# Designing a minibinder against a Planosporangium carrier domain-containing protein

Target sequence: MSVRIAQEDLAVFLDAGAGLKIPVADLTPDAQFASLGVDSLAVLGLTAEIERRYHVKLTAEVTGSTSIAAFLRSVNEQLLAAA

Starting binder: SEDEEMLRRIREEVYETLRKSKDKTSHSVFRHILRIVFSPEYDVSKEVRLAVRRYLRRVFYAAPGGGDDNVVFSEEEIAEIIEELIEVLREAMQ

Here is the predicted structure of the unmutated complex.
């Protein structure tokens, strides 16, 4: 079963894991987490929520300068490898 | 009760994980705590998970350096964080 997450899923995980309600429209590919108000602790909560949902352990190399596109690519590669 | 047994198991796992960890930075400590508390094993609610995150955010910004991933916690500070975490969990689960 192929599992991929998109910007819509990321918005859900940001809410569930960090309590941040960022409109999907603001999650543009070039946007960086820091510019969206997503600090490093919020990324840890986001990552833990994804790990919980898909029963995986993710390698977290995400910083505030990480773009939405880069984050989604990294997570989706790891989800594919875990399948 | 089932809740108190769950809290005891979480407390033990967090203490054991952080004791074994050589990295005592805020980043490492918070990552371990979040991974443990968010684990499906404990089946805590979304509201409880967010309460833990709010608590860790308070610790994160209160630490010397305010919001710095690389602040190093002492053994005494880690113990305080764990005991406060358990109280946050207990209150949120009620």
């Amino acid at each position: 079963m192929s599992v991929r997450i998109a910007q819509e899923d990321l918005a859900v995980f940001l809410d569930a894991g960090a309590g941040l309600k960022i409109p999907v429209a603001d999650l543009t590919p070039d946007a960086q987490f820091a510019s969206l108000g997503v600090d490093s602790l919020a990324v840890l909560g986001l990552t833990a929520e994804i790990e919980r949902r898909y029963h995986v352990k993710l390698t977290a190399e995400v910083t505030g300068s990480t773009s939405i596109a880069a984050f989604l690519r990294s997570v989706n590669e790891q989800l594919l490898a875990a399948a | 009760s089932e809740d108190e047994e769950m809290l005891r198991r979480i407390r033990e796992e967090v203490y054991e994980t952080l004791r074994k960890s050589k990295d005592k930075t805020s980043h490492s400590v918070f990552r371990h705590i979040l991974r443990i508390v968010f684990s499906p094993e404990y089946d805590v609610s979304k509201e409880v998970r967010l309460a833990v995150r709010r608590y860790l955010r308070r610790v994160f910004y209160a630490a010397p350096g305010g919001g710095d991933d690389n602040v190093v916690f002492s053994e005494e500070e880690i113990a305080e964080i764990i005991e406060e975490l358990i109280e946050v969990l207990r209150e949120a689960m009620q």

Every structure and outcome here is a computed prediction, untested by experiment.

## Round 1: K46→R + L50→Q

Problem: Does K46→R + L50→Q, in binder helix 3, strengthen the hold on the target?

Solution: No, predicted binding stays roughly level. Neither original residue contacts the target steadily, nor does Q50, and R46 only grazes target D15. The starting binder remains the template, the best design so far.

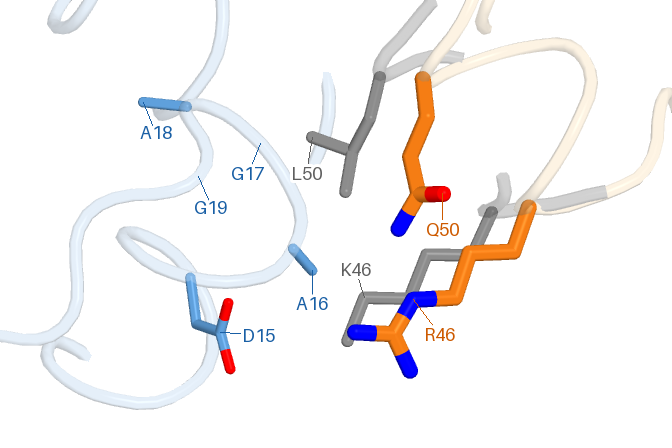
K46→R + L50→Q near target D15 to G19, with old side chains gray, new ones orange and target residues blue. Only one of the repeated predictions is pictured each time, with dashes for its possible hydrogen bonds; a bond that most other predictions lack is treated as absent in the text.

## Round 2: R49→H + R57→N

Problem: Is R49→H + R57→N, in helix 3, likely to gain or lose affinity?

Solution: It is predicted to lose a great deal. The binder gives up salt bridges from R49 to target E49 and from R57 to target D39. Charge pairing probably matters, though this round cannot separate the changes.

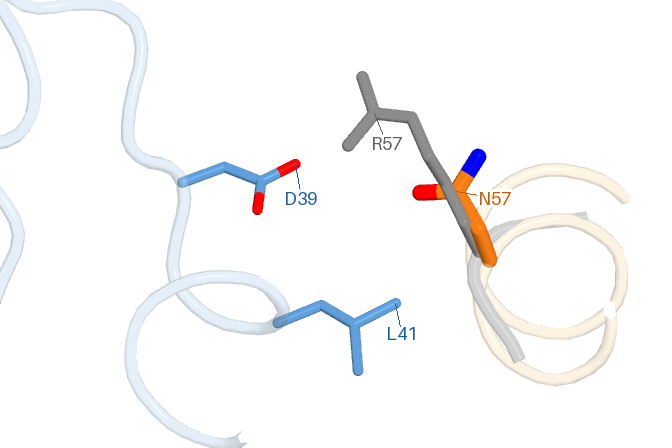
R57→N beside target D39 and L41.

## Round 3: F38→Y

Problem: Is the interaction likely to be reinforced by F38→Y in helix 2?

Solution: Yes, it is predicted to be reinforced. The ring still rests against target A48 and E49, now also meeting G17 and G45. A new hydrogen bond to the G17 backbone, presumably through the added hydroxyl, may explain the gain. Y38 enters the template.

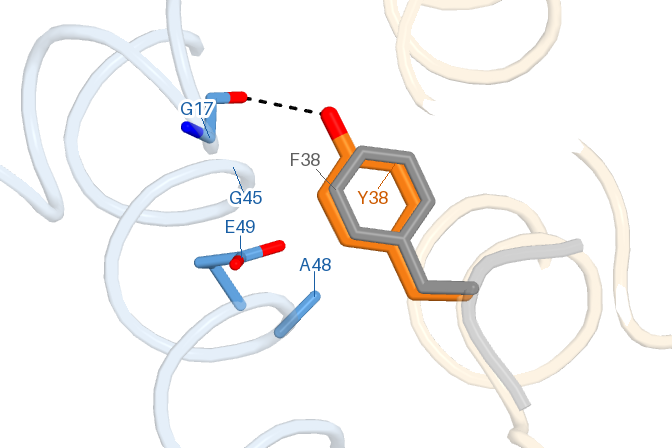
F38→Y among target G17, G45, A48 and E49.

## Round 4: H27→F + Y38→T

Problem: Does H27→F + Y38→T, in helix 2, tighten the binder's grip?

Solution: No, modelled binding hardly moves. F27 keeps histidine's contact with target L44. T38 loses target G17 and G45 but meets R52 and hydrogen-bonds to it through its own backbone, which may compensate.

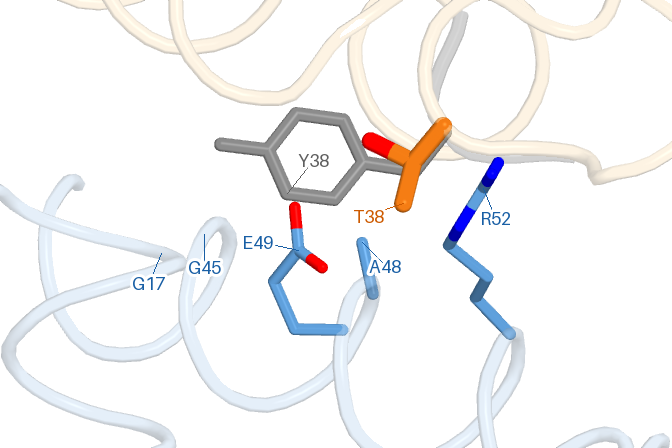
Y38→T with target G17, A48, E49 and R52.

## Round 5: R31→I

Problem: Should we expect R31→I, in helix 2, to raise or lower affinity?

Solution: Expect it to fall sharply. Isoleucine still touches target L44, but its nonpolar side chain cannot replace arginine's hydrogen bond to the target L58 backbone. Binder R49 also loses target E49 and R52, suggesting a wider disturbance.

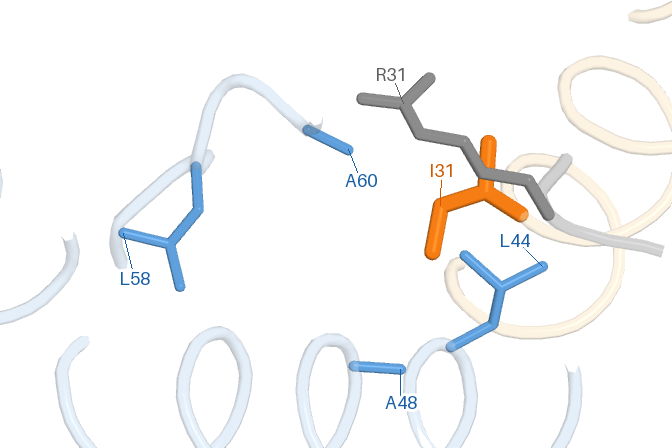
R31→I near target L44 and L58.

## Round 6: L34→G + R53→Q

Problem: Is L34→G + R53→Q likely to reinforce the interaction?

Solution: No, it is predicted to undermine it badly. In helix 2, glycine removes a side chain lying against target L44 and may loosen the helix. In helix 3, Q53 moves a backbone hydrogen bond from target A18 to L41. Either change could contribute.

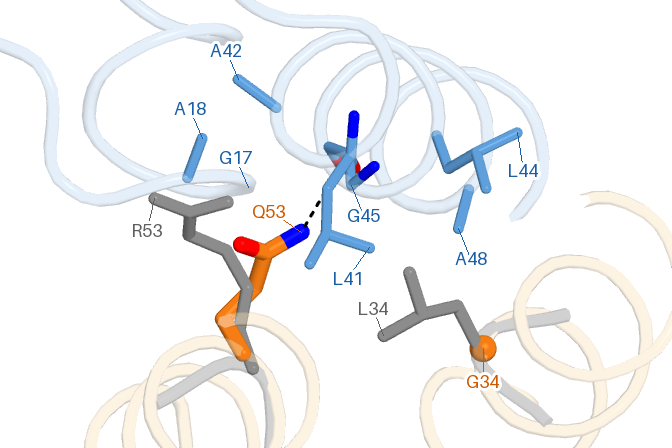
L34→G + R53→Q with target A18, L41, L44 and A48.

## Round 7: R53→N + F60→R

Problem: Does R53→N + F60→R, in helix 3, strengthen binding?

Solution: Yes, predicted binding strengthens. N53 hydrogen-bonds to the target backbone at L41 instead of A18. R60 keeps phenylalanine's L41 contact and adds a salt bridge to target D39 and a hydrogen bond to S40, although binder Y61 releases D39. A positive charge plausibly suits this acidic spot, but the credit belongs to the pair, and both join the template.

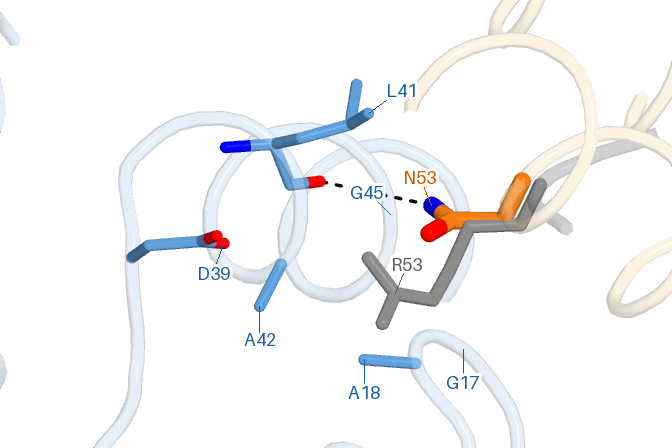
R53→N near target A18, L41 and A42.

## Round 8: V48→A + N53→H

Problem: Assess whether V48→A + N53→H, in helix 3, gains or loses affinity.

Solution: A gain is predicted. H53 retains the hydrogen bond to the target L41 backbone while settling against A18 and L41. Binder position 48 has no lasting contact before or after, so the ring is the likelier cause, though not isolated. Both changes carry forward.

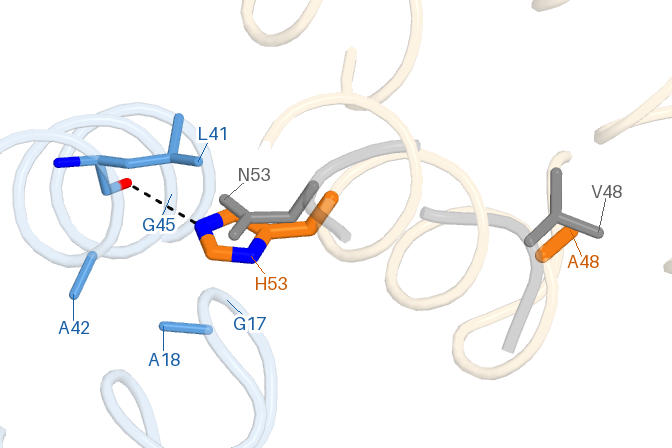
V48→A + N53→H with target A18 and L41.

## Round 9: Y38→F + K46→L

Problem: Is the interface likely to be reinforced by Y38→F + K46→L?

Solution: No, it is predicted to hold about as before. F38 loses the hydrogen bond to target G17. In this template K46 pairs with target D15, whereas leucine keeps only the A16 contact. Both polar links seem dispensable here, and the contacts do not explain the contrast with round 3.

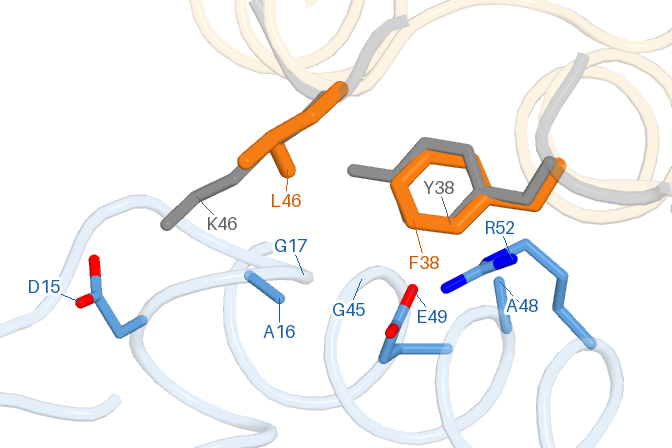
Y38→F + K46→L with target D15, A16, G17 and E49.

## Round 10: F30→W + Y38→W

Problem: Does F30→W + Y38→W, in helix 2, give a firmer hold?

Solution: No, computed binding stays about the same. W30 meets target L41 as phenylalanine does, and W38 trades the hydrogen bond to target G17 for one to E49. Larger rings apparently fit without helping.

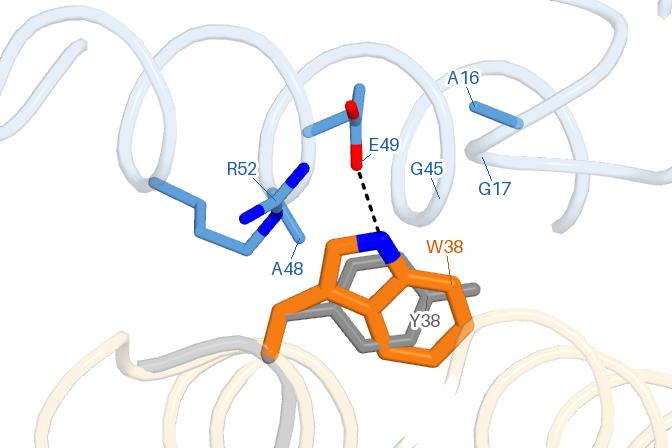
Y38→W among target G17, A48, E49 and R52.

## Round 11: L56→I

Problem: Is affinity likely to rise or fall with L56→I in helix 3?

Solution: Neither, as predicted affinity holds. Isoleucine, similarly sized and hydrophobic, preserves the contact with target L41. Binder R60 loses its salt bridge to target D39 at no evident cost.

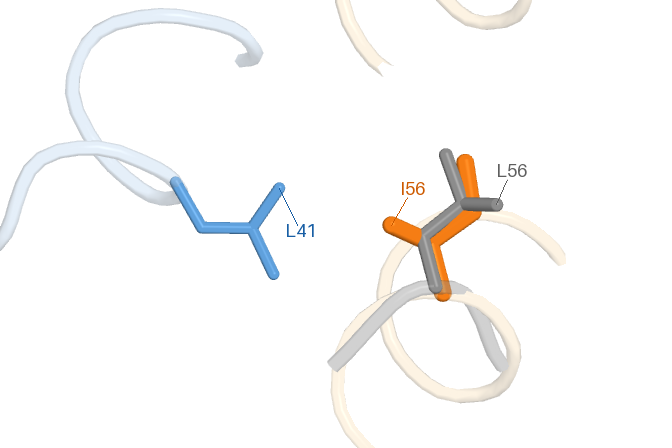
L56→I beside target L41.

## Round 12: H27→V + L56→Y

Problem: Is the interaction likely to be reinforced by H27→V + L56→Y?

Solution: No, modelled binding is far weaker. V27 only brushes target L44, and Y56 scarcely reaches target L41, where both originals sit snugly. Hydrogen bonds from binder R35 to target L58 and binder R60 to target S40 also vanish, suggesting a poorer overall fit.

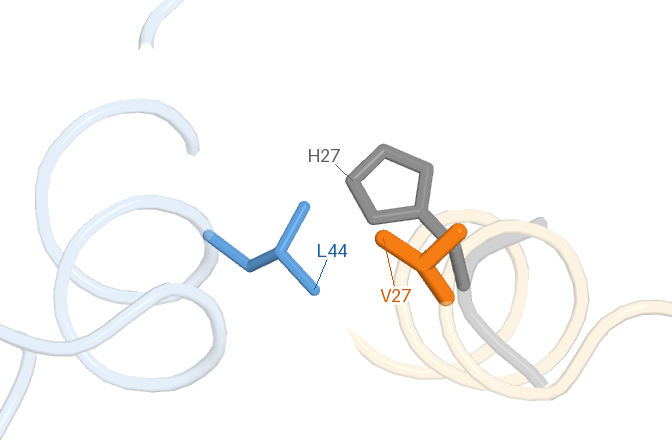
H27→V beside target L44.

## Round 13: S39→A + R57→E

Problem: Does S39→A + R57→E strengthen the binder's hold?

Solution: No, predicted binding is little changed. The binder's loop residue S39 has only a glancing contact with target R52 to lose. E57 still touches target L41 but forfeits the D39 salt bridge. Binder R60, also a partner for D39, may make this charge reversal tolerable.

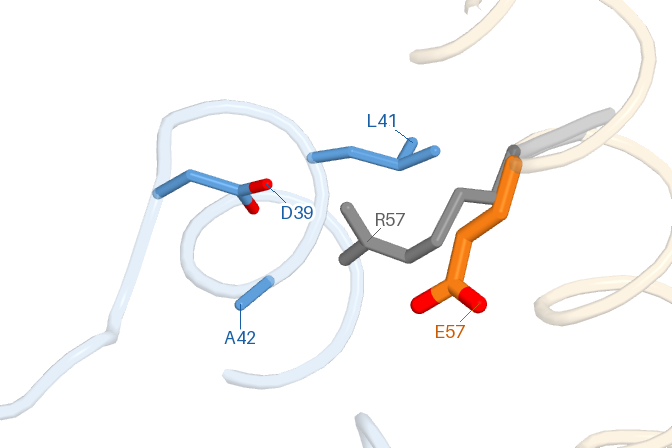
R57→E near target D39, L41 and A42.

## Round 14: H53→F + R60→F

Problem: Assess whether H53→F + R60→F gains or loses affinity.

Solution: Affinity is expected to hold. F53 loses the backbone hydrogen bond but spreads onto target A42 and G45. F60 exchanges polar links to target D39 and S40 for contact with L41, while binder Y61 regains D39. These gains may offset the losses.

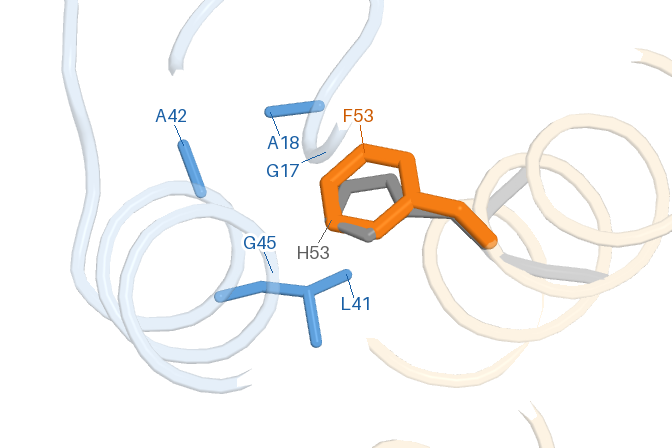
H53→F among target A18, L41, A42 and G45.

## Round 15: H27→V + D69→N

Problem: Is H27→V + D69→N likely to bolster the interaction?

Solution: No, the prediction leaves it much as it is. V27 again skims target L44, and N69, in a loop, loses aspartate's hydrogen bond to target S40. Tolerance of valine here casts suspicion on Y56 in round 12.

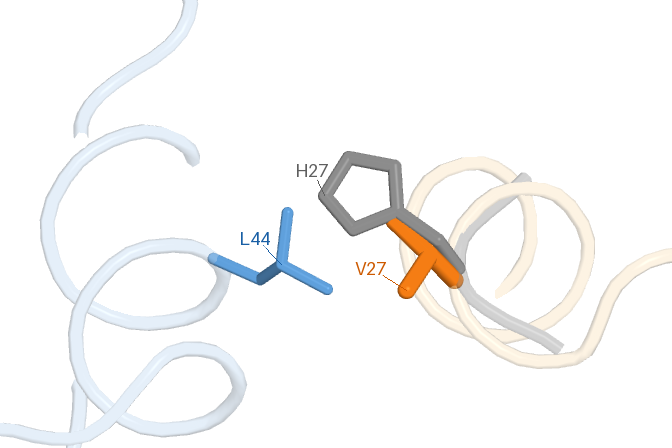
H27→V with target L44.

## Round 16: H53→R

Problem: Does H53→R tighten binding?

Solution: No, predicted binding weakens. Arginine touches target A18 and hydrogen-bonds to its backbone, but abandons L41. This lone change shows histidine is preferred over arginine here, probably because its compact ring engages both residues.

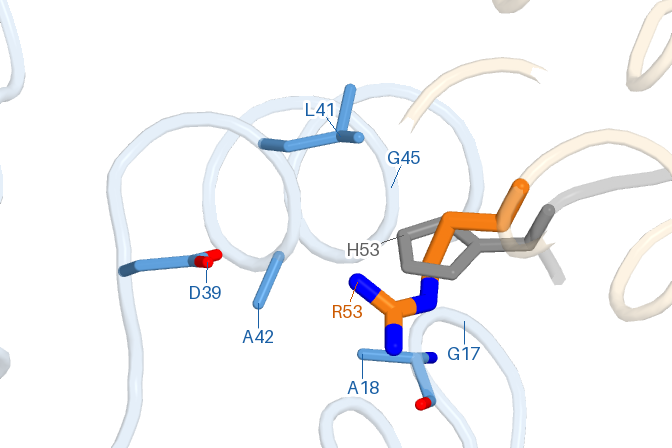
H53→R near target A18 and L41.

## Round 17: L34→F + L56→Y

Problem: Is L34→F + L56→Y likely to gain or lose affinity?

Solution: A loss is predicted. F34 keeps target L44 and adds L41, but Y56 again nearly loses L41, and binder R60's salt bridge to target D39 breaks. Both variants carrying Y56 suffer, so its bulky, polar-tipped ring probably fits poorly, though it is never tried alone.

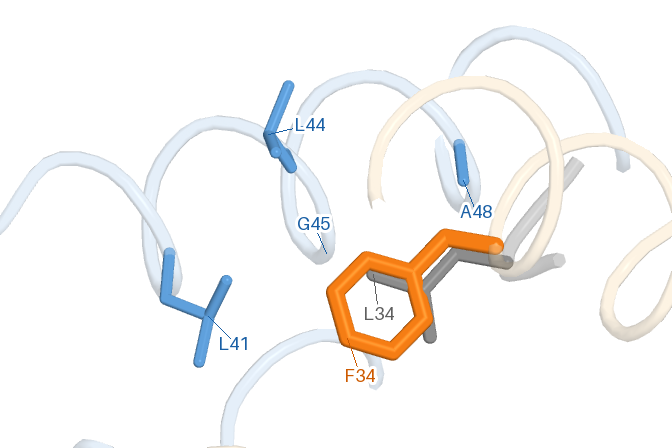
L34→F beside target L41 and L44.

## Round 18: R57→H

Problem: Is the interaction likely to be reinforced by R57→H?

Solution: No, modelled binding stays level. H57 keeps contact with target L41 but loses the D39 salt bridge, while binder Y61 gains a hydrogen bond to D39. As in round 13, this template seems not to need arginine here.

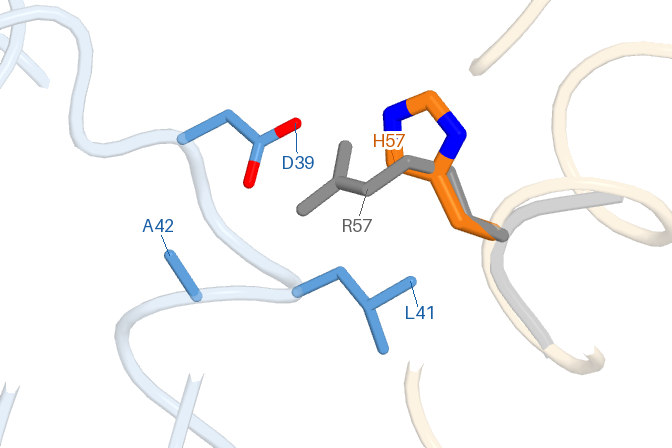
R57→H near target D39, L41 and A42.

## What this target wants from a binder

The best design carries F38→Y + V48→A + R53→H + F60→R. It is predicted to bind far better than the start, with a confidently modelled interface.

Final binder: SEDEEMLRRIREEVYETLRKSKDKTSHSVFRHILRIVYSPEYDVSKEARLAVHRYLRRVRYAAPGGGDDNVVFSEEEIAEIIEELIEVLREAMQ

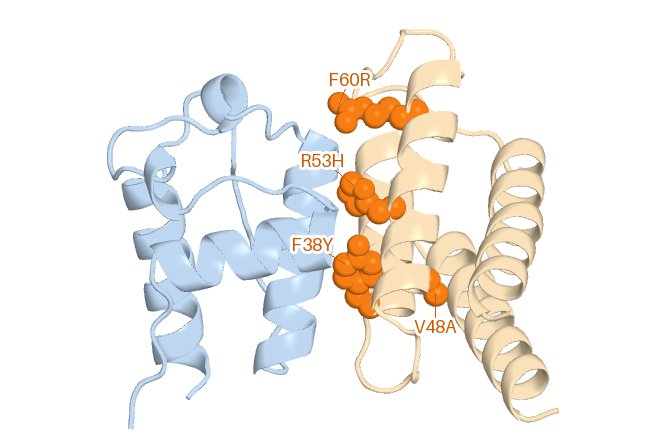
The final complex, with the target pale blue, the binder pale orange and side chains that differ from the start as orange spheres.

The predictions favor covering the target's hydrophobic L41 with binder F30 and L56, and its L44 with binder H27, R31 and L34. Position 56 suits leucine or isoleucine, while 27 and 30 allow some variety. They also favor hydrogen bonds to the target backbone, from Y38 to G17 and H53 to L41, although other rings can serve at both positions.

Around this core, binder R35, R49 and R60 pair with target E51, E49 and D39, respectively, while the charges at binder positions 46, 57 and 69 appear optional in the final template. The predictions argue against isoleucine at 31 and arginine at 53 and, from paired changes only, against tyrosine at 56, glycine at 34 and replacing R49 and R57 together.